A nanobody against Photobacterium FlhC

The surface this nanobody covers on FlhC, a flagellar transcriptional regulator from Photobacterium, has two parts: a helical face with exposed aromatic and aliphatic side chains, and a neighbouring patch of strand and cysteine-bearing loops. The structures here, and every effect on binding, come from prediction rather than from the bench.

Target sequence: MNRKVLIYGKRTRHIKRICQIYEMADLGATKKLLTMLFRIDCAMEASLQLKKAKFRSGASWVSAGRNRRLHANIIYYYYCNCSPENIDFHRAVNLDELIAVARLYKINFNNELADINRIHSMFVALFNGEIITARCDKCGLNHIYNDAYTYNYKTCPFCMGGSKANYKEKKFLPFD

Starting nanobody: EVQLVESGGGLVQAGGSLRLSCVASGIDIEFNPMAWYRQPPGNERDWVATILGRFTSYADSVKGRFTVSRDNAKNTLYLQMNSLEPEDTATYYCWDGGNNIWGQGTLVTVSS

The two are predicted to dock like this:
Amino acid sequence: MNRKVLIYGKRTRHIKRICQIYEMADLGATKKLLTMLFRIDCAMEASLQLKKAKFRSGASWVSAGRNRRLHANIIYYYYCNCSPENIDFHRAVNLDELIAVARLYKINFNNELADINRIHSMFVALFNGEIITARCDKCGLNHIYNDAYTYNYKTCPFCMGGSKANYKEKKFLPFD
Amino acid sequence: EVQLVESGGGLVQAGGSLRLSCVASGIDIEFNPMAWYRQPPGNERDWVATILGRFTSYADSVKGRFTVSRDNAKNTLYLQMNSLEPEDTATYYCWDGGNNIWGQGTLVTVSS
């Protein structure tokens, strides 16, 4: 292999990795997440000015109430649309896809119920089979839930209870 | 700030057609689950149709007669209602599922 080509390739991958780290930090990635995914030296850690976690860790949030279920499913839809091929739940988390989904969610919902840390946890749980898909027998749309935490809801997050839609007079359920 | 404004309701004879519009501001409807609901007089609000990206779904009572669609450039959600029946008489509401925001509704009256 030509030494110039090898050195250039290594530098290009390094620059891409640095861009990913800064993009993820801008999206709210914690030190814990970044150190799990990257090797970060002390100088880079200081320059990133990393924020404290906004949300509890893990993927239980996906089924923790109607609003969170709905937003988890919106994020799942974003993932389904940004993947270059059909969904493949047997691969590692693609960081460019994670960044794109997290950016889109931040733009549309200002990280109201999730940030890149929660979205990453959701993707890990989705790809390891902890989160499963189901089809609503009323509207036919697919939705996700964490099977360990599904006992609280019997309605599709997209139908919003389907047949009983007096939402103007009801407060949306307080999940937080 | 999210606002949804429905229009296109009115009086129509049974068997007729009507198209409802919902103009959205403060959100991009392409990236939100959007739905139509209806509230018949004296009854509770019922789900009619949902659009989520390229996917659409309909209540059994309207399948084959109603079509939900959107125009992303105009940020507008539509409900095309064909073969209308008196039982379709209701106030129709546009719903932004992402923010749980409702429009003010547009009244559709189907006469015999």

Residues are numbered sequentially along each chain, not by an antibody scheme. Each variant is built on the current lead, initially the starting nanobody, and all mutations are in the binder.

Variant 1. Pro33→Val changes a CDR1 residue that rests against target Ile74 and Phe158. The Val33 form is predicted to grip FlhC more tightly and becomes the current lead. Valine keeps both partners and also reaches target Leu70, so its branched side chain probably fills this hydrophobic spot better.

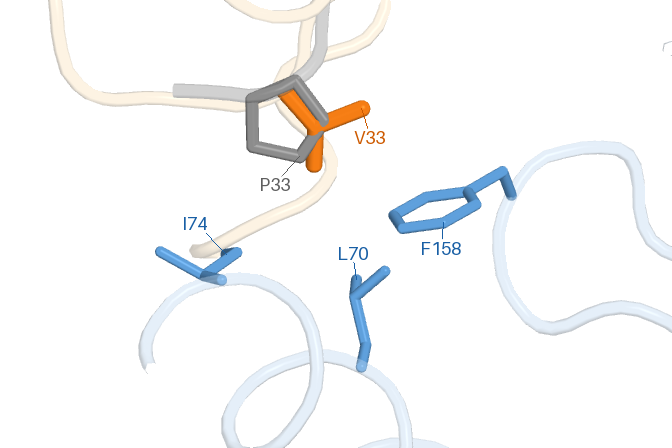
Pro33→Val beside Leu70, Ile74 and Phe158, with the old side chain gray, the new one orange and target residues blue. Here and below, any dashes link polar atoms that lie close in one sampled model; the description keeps to bonds found in a majority of the models.

Variant 2. Gly53→Lys alters a CDR2 residue whose backbone hydrogen-bonds to target Tyr77. Against the current lead, this is predicted to leave a far poorer binder, and it is dropped. The model cannot place the nanobody with confidence. Perhaps the loop needs glycine's backbone freedom, or has no room for a long, charged side chain.

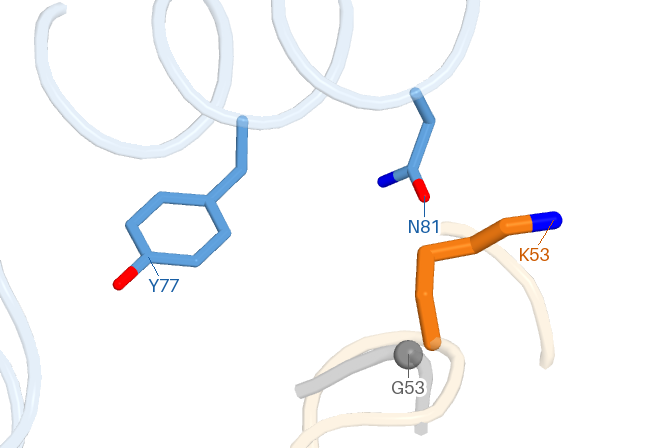
Gly53→Lys with target Tyr77 and Asn81.

Variant 3. Thr50→Tyr enlarges a CDR2 residue that only grazes target Leu141 and Phe158 in the current lead. The mutation compromises predicted affinity and is not kept. The ring lies against target Cys139, Leu141, Phe158 and Cys159, while binder Ser57 stops packing against Cys139. The added bulk may crowd this patch more than it complements it.

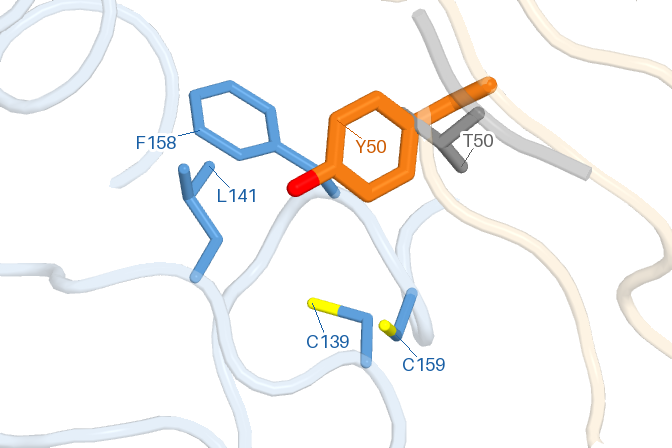
Thr50→Tyr with target Cys139, Leu141, Phe158 and Cys159.

Variant 4. Leu52→Met + Phe55→Tyr changes CDR2 at a leucine touching target Tyr77 and Phe158 and a phenylalanine touching Tyr77 and Phe175. This form is modelled to hold the target more tightly and takes over as the current lead. Both positions keep their partners, Met52 adding target Ile74 and Phe175 and Tyr55 adding Asp176. Binder Asn100 also gains a hydrogen bond to target Arg66. Flexible methionine plausibly settles well among the rings, but the credit belongs to the pair.

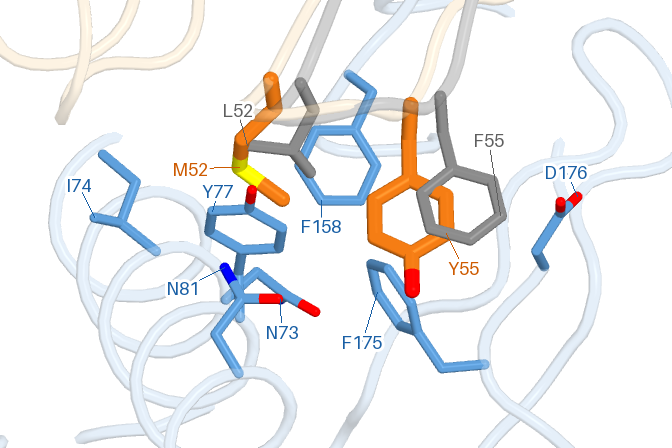
Leu52→Met + Phe55→Tyr with target Ile74, Tyr77, Phe158, Phe175 and Asp176.

Variant 5. Gly53→Ile + Gly98→Leu replaces a CDR2 glycine now just brushing target Tyr77 and a CDR3 glycine whose backbone hydrogen-bonds to target His71. The pair is predicted to make a much poorer binder, so the current lead stands. Ile53 meets target Tyr77, Tyr78 and Asn81, and Leu98 meets Leu70 and Phe109, but the His71 bond is gone. The nanobody shifts, and its Asn32 and Val33 lose hydrophobic contacts. Either new side chain could be levering it out of position.

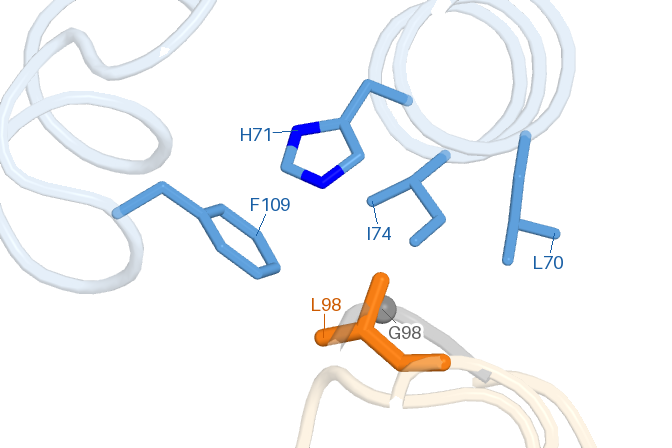
Gly98→Leu with target Leu70, His71, Ile74 and Phe109.

Variant 6. Phe31→Ser removes a CDR1 ring that lies against target Tyr78, Leu104 and Asn108, at a residue whose backbone also hydrogen-bonds to Tyr78. The mutation severely compromises computed affinity and is discarded. Serine retains the bond and some contact with Tyr78 but reaches neither Leu104 nor Asn108, suggesting that the ring's packing matters greatly.

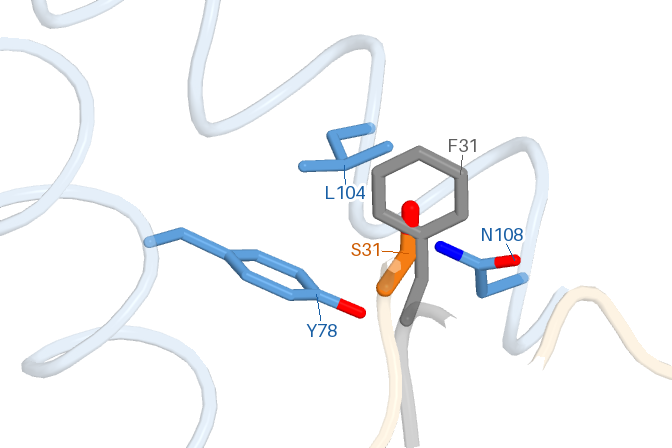
Phe31→Ser with target Tyr78, Leu104 and Asn108.

Variant 7. Phe31→Leu puts an aliphatic side chain into the same site among target Tyr78, Leu104 and Asn108. The Leu31 form is expected to grip less tightly, and phenylalanine stays. Leucine keeps the backbone bond and touches Tyr78 and Asn108, but misses Leu104; binder Asn100 also loses its bond to target Arg66. The penalty is milder than with serine, as though leucine replaces part of the ring's hydrophobic surface.

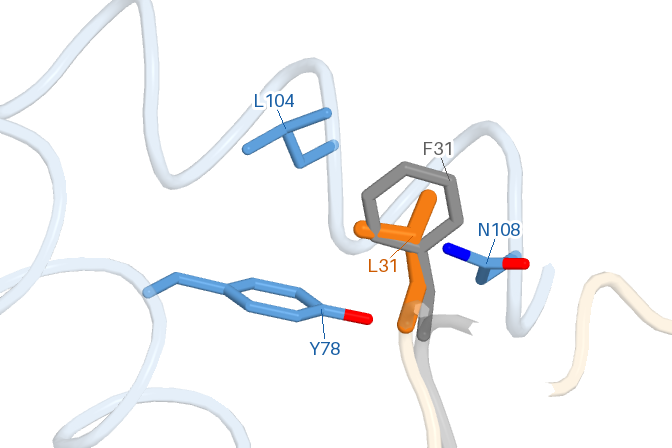
Phe31→Leu with target Tyr78, Leu104 and Asn108.

Variant 8. Gly98→Tyr + Asn99→Phe puts aromatics into CDR3, where the glycine bonds to target His71 and the asparagine skims Phe109 and Glu112. Relative to the current lead, the prediction is a far poorer binder, and neither mutation is kept. No reliable docking emerges. The rings may be too large for a loop running so close to the helix, though their effects cannot be separated.

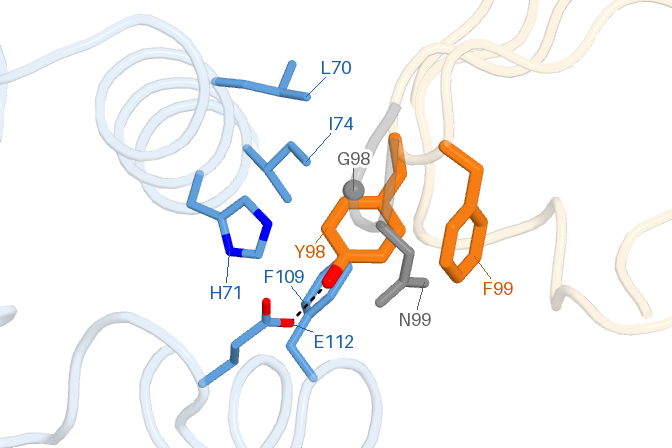
Gly98→Tyr + Asn99→Phe with target Leu70, His71, Ile74, Phe109 and Glu112.

Variant 9. Met52→Trp enlarges the CDR2 side chain nestled among target Ile74, Tyr77, Phe158 and Phe175. The mutation sharply reduces predicted affinity, so methionine remains. Tryptophan touches only Ile74 and Tyr77. Elsewhere, binder Asn32 leaves target Phe109, Val33 leaves Leu70, and framework Tyr37 loses its hydrogen bond to the Cys159 backbone. A rigid indole seems too bulky for a site that accepts leucine or methionine.

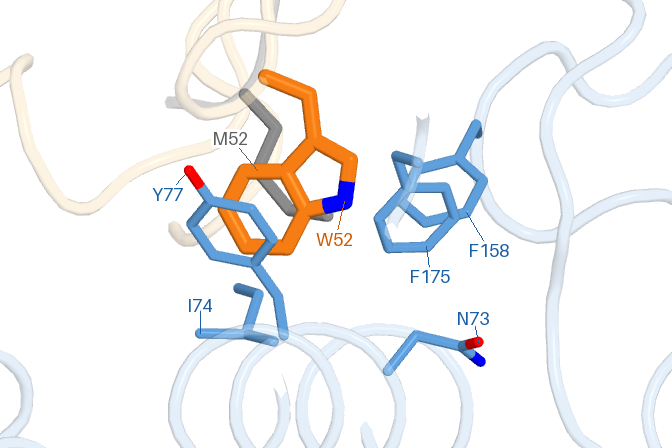
Met52→Trp with target Ile74, Tyr77, Phe158 and Phe175.

Variant 10. Asp28→His + Arg54→Lys changes a CDR1 residue at the fringe of target Asn108 and a CDR2 residue hydrogen-bonded to target Asn81. This form is predicted to grip about as tightly, and the current lead is retained. His28 stays marginal, Lys54 finds no lasting partner, and the bond from binder Asn100 to target Arg66 disappears. Neither lost hydrogen bond appears essential.

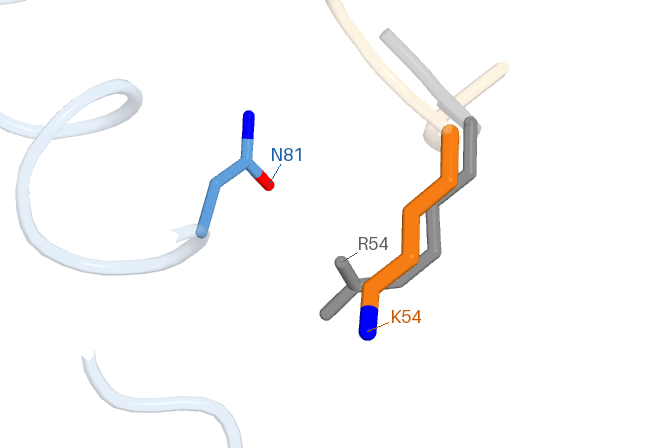
Arg54→Lys with target Asn81.

Variant 11. Thr50→Tyr returns, now in a lead carrying Met52 and Tyr55, where the threonine hydrogen-bonds to the backbone of target Phe158. It is computed to leave a much poorer binder and is again set aside. This time the model finds no convincing arrangement of the complex. Crowding fits both attempts, and giving up the hydrogen bond may add to the cost here.

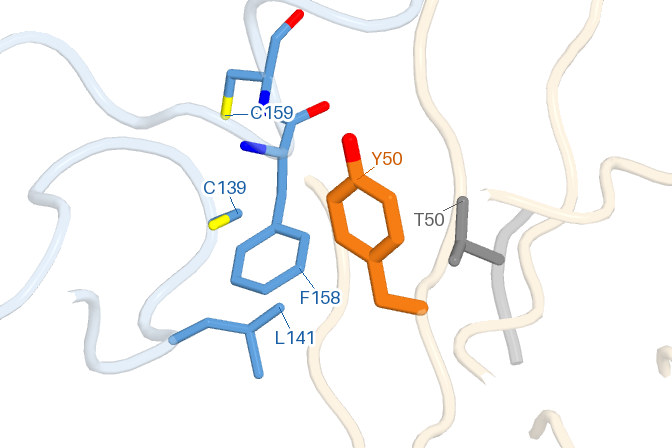
Thr50→Tyr with target Cys139, Leu141, Phe158 and Cys159.

Variant 12. Ser57→Gly removes a CDR2 side chain that hydrogen-bonds to the backbone of target Cys139 and touches Cys139 and Leu141. The mutation boosts predicted affinity, giving a new current lead. Glycine makes only glancing contact. Binder Thr50 now packs against target Phe158, and Met52 trades Phe158 for Tyr78, while framework Tyr37 loses its Cys159 bond and Trp47 leaves Lys138. These contacts do not clearly explain the gain, though glycine may let CDR2 settle more comfortably.

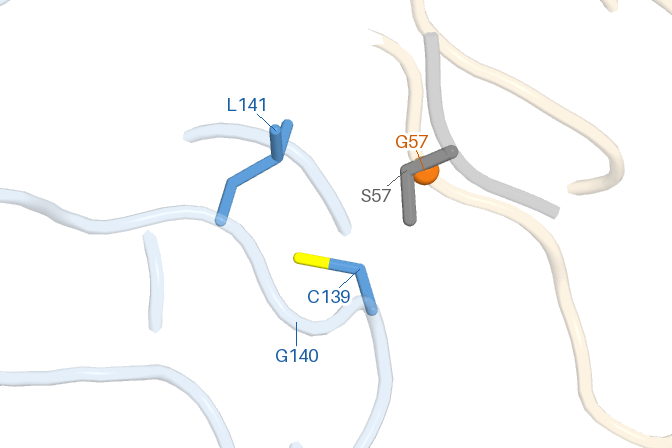
Ser57→Gly with target Cys139, Gly140 and Leu141.

Variant 13. Asn32→Ser shortens a CDR1 residue that leans on target Phe109. The Ser32 form is modelled to hold on about as tightly and is not adopted. Serine hardly reaches Phe109, but binder Ile27 now contacts that ring, which may compensate.

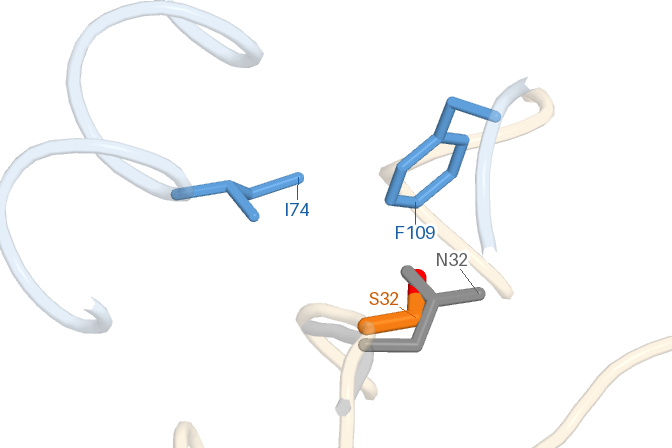
Asn32→Ser with target Ile74 and Phe109.

Variant 14. Arg54→Leu removes a CDR2 charge that has no persistent target partner in the current lead. The binder is predicted to be essentially unchanged, and arginine stays. Leucine finds no partner either, so this position probably contributes little to the interface.

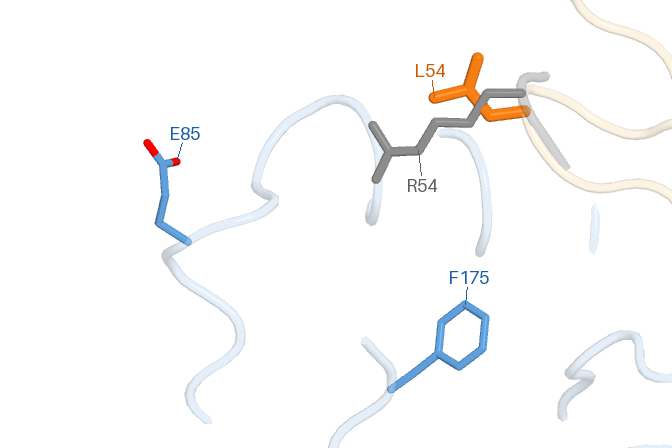
Arg54→Leu with target Glu85 and Phe175.

Variant 15. Phe31→Val puts a short, branched side chain in place of the CDR1 ring contacting target Tyr78, Leu104 and Asn108. The mutation badly compromises expected affinity and is dropped. Valine keeps the backbone bond and contact with Tyr78 and Asn108. Binder Met52 swaps target Tyr78 for Phe158, and Tyr37 gains a bond to target Arg66. Like serine and leucine, valine misses Leu104, suggesting that the site needs phenylalanine's reach and breadth.

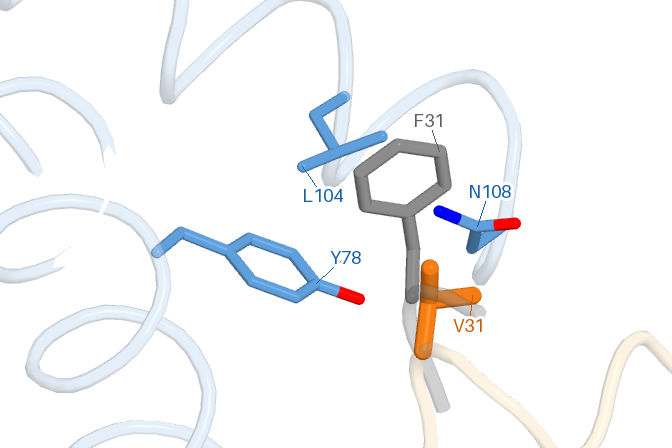
Phe31→Val with target Tyr78, Leu104 and Asn108.

Variant 16. Asn32→Ser + Gly97→Ala changes the CDR1 residue on target Phe109 and a CDR3 glycine that just skirts target Leu70. Together they are predicted to leave a far poorer binder, and the current lead holds. Ala97 presses on Leu70 and Ser32 has no stable contact, while binder Phe31 loses target Asn108, Thr50 stops packing on Phe158, and Met52 trades Tyr78 for Phe158. Since Asn32→Ser alone is tolerated, the likely cause is the added methyl group, by itself or in combination with the serine.

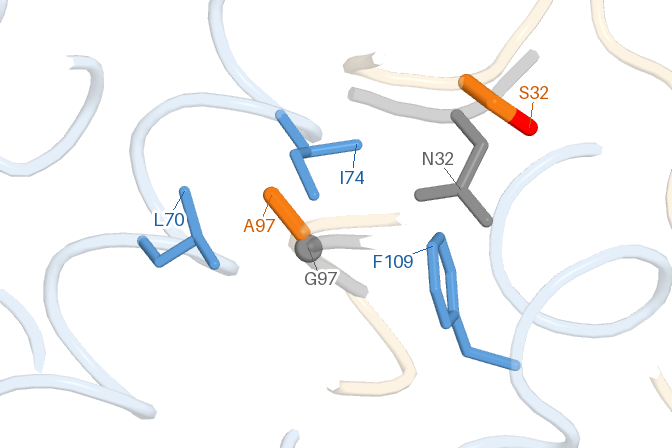
Asn32→Ser + Gly97→Ala with target Leu70, Ile74 and Phe109.

The best design overall is variant 12, carrying Pro33→Val + Leu52→Met + Phe55→Tyr + Ser57→Gly. It is predicted to bind far better than the starting nanobody, with a confidently modelled interface.

Final nanobody: EVQLVESGGGLVQAGGSLRLSCVASGIDIEFNVMAWYRQPPGNERDWVATIMGRYTGYADSVKGRFTVSRDNAKNTLYLQMNSLEPEDTATYYCWDGGNNIWGQGTLVTVSS

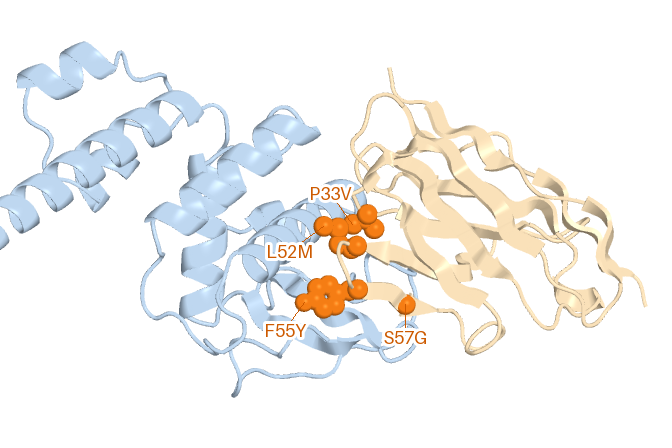
The whole final complex, with the target pale blue, the binder pale orange and side chains that differ from the start as orange spheres.

On the helical face of FlhC, the predictions favor well-fitted hydrophobic side chains. Binder position 31 wants phenylalanine against target Tyr78, Leu104 and Asn108, and position 33 prefers valine to proline against Ile74 and Phe158. Position 52 suits a flexible methionine, introduced together with Tyr55, beside target Tyr77 and Tyr78. Binder Asn32 rests on target Phe109, though serine can stand in, and position 54 is tolerant.

At the loop patch, the models favor small residues beside framework Trp47, which covers target Cys139 and Cys159. Binder Thr50 packs against Leu141 and Phe158 and bonds to the Phe158 backbone, and position 57 does better as glycine than serine.

The predictions argue against shrinking Phe31 and against large aromatics at binder positions 50 and 52. They also favor keeping Gly53, Gly97 and Gly98, the last bonding through its backbone to target His71, although the CDR3 glycines are only ever changed alongside other mutations. Throughout, fit appears to matter more than added contact.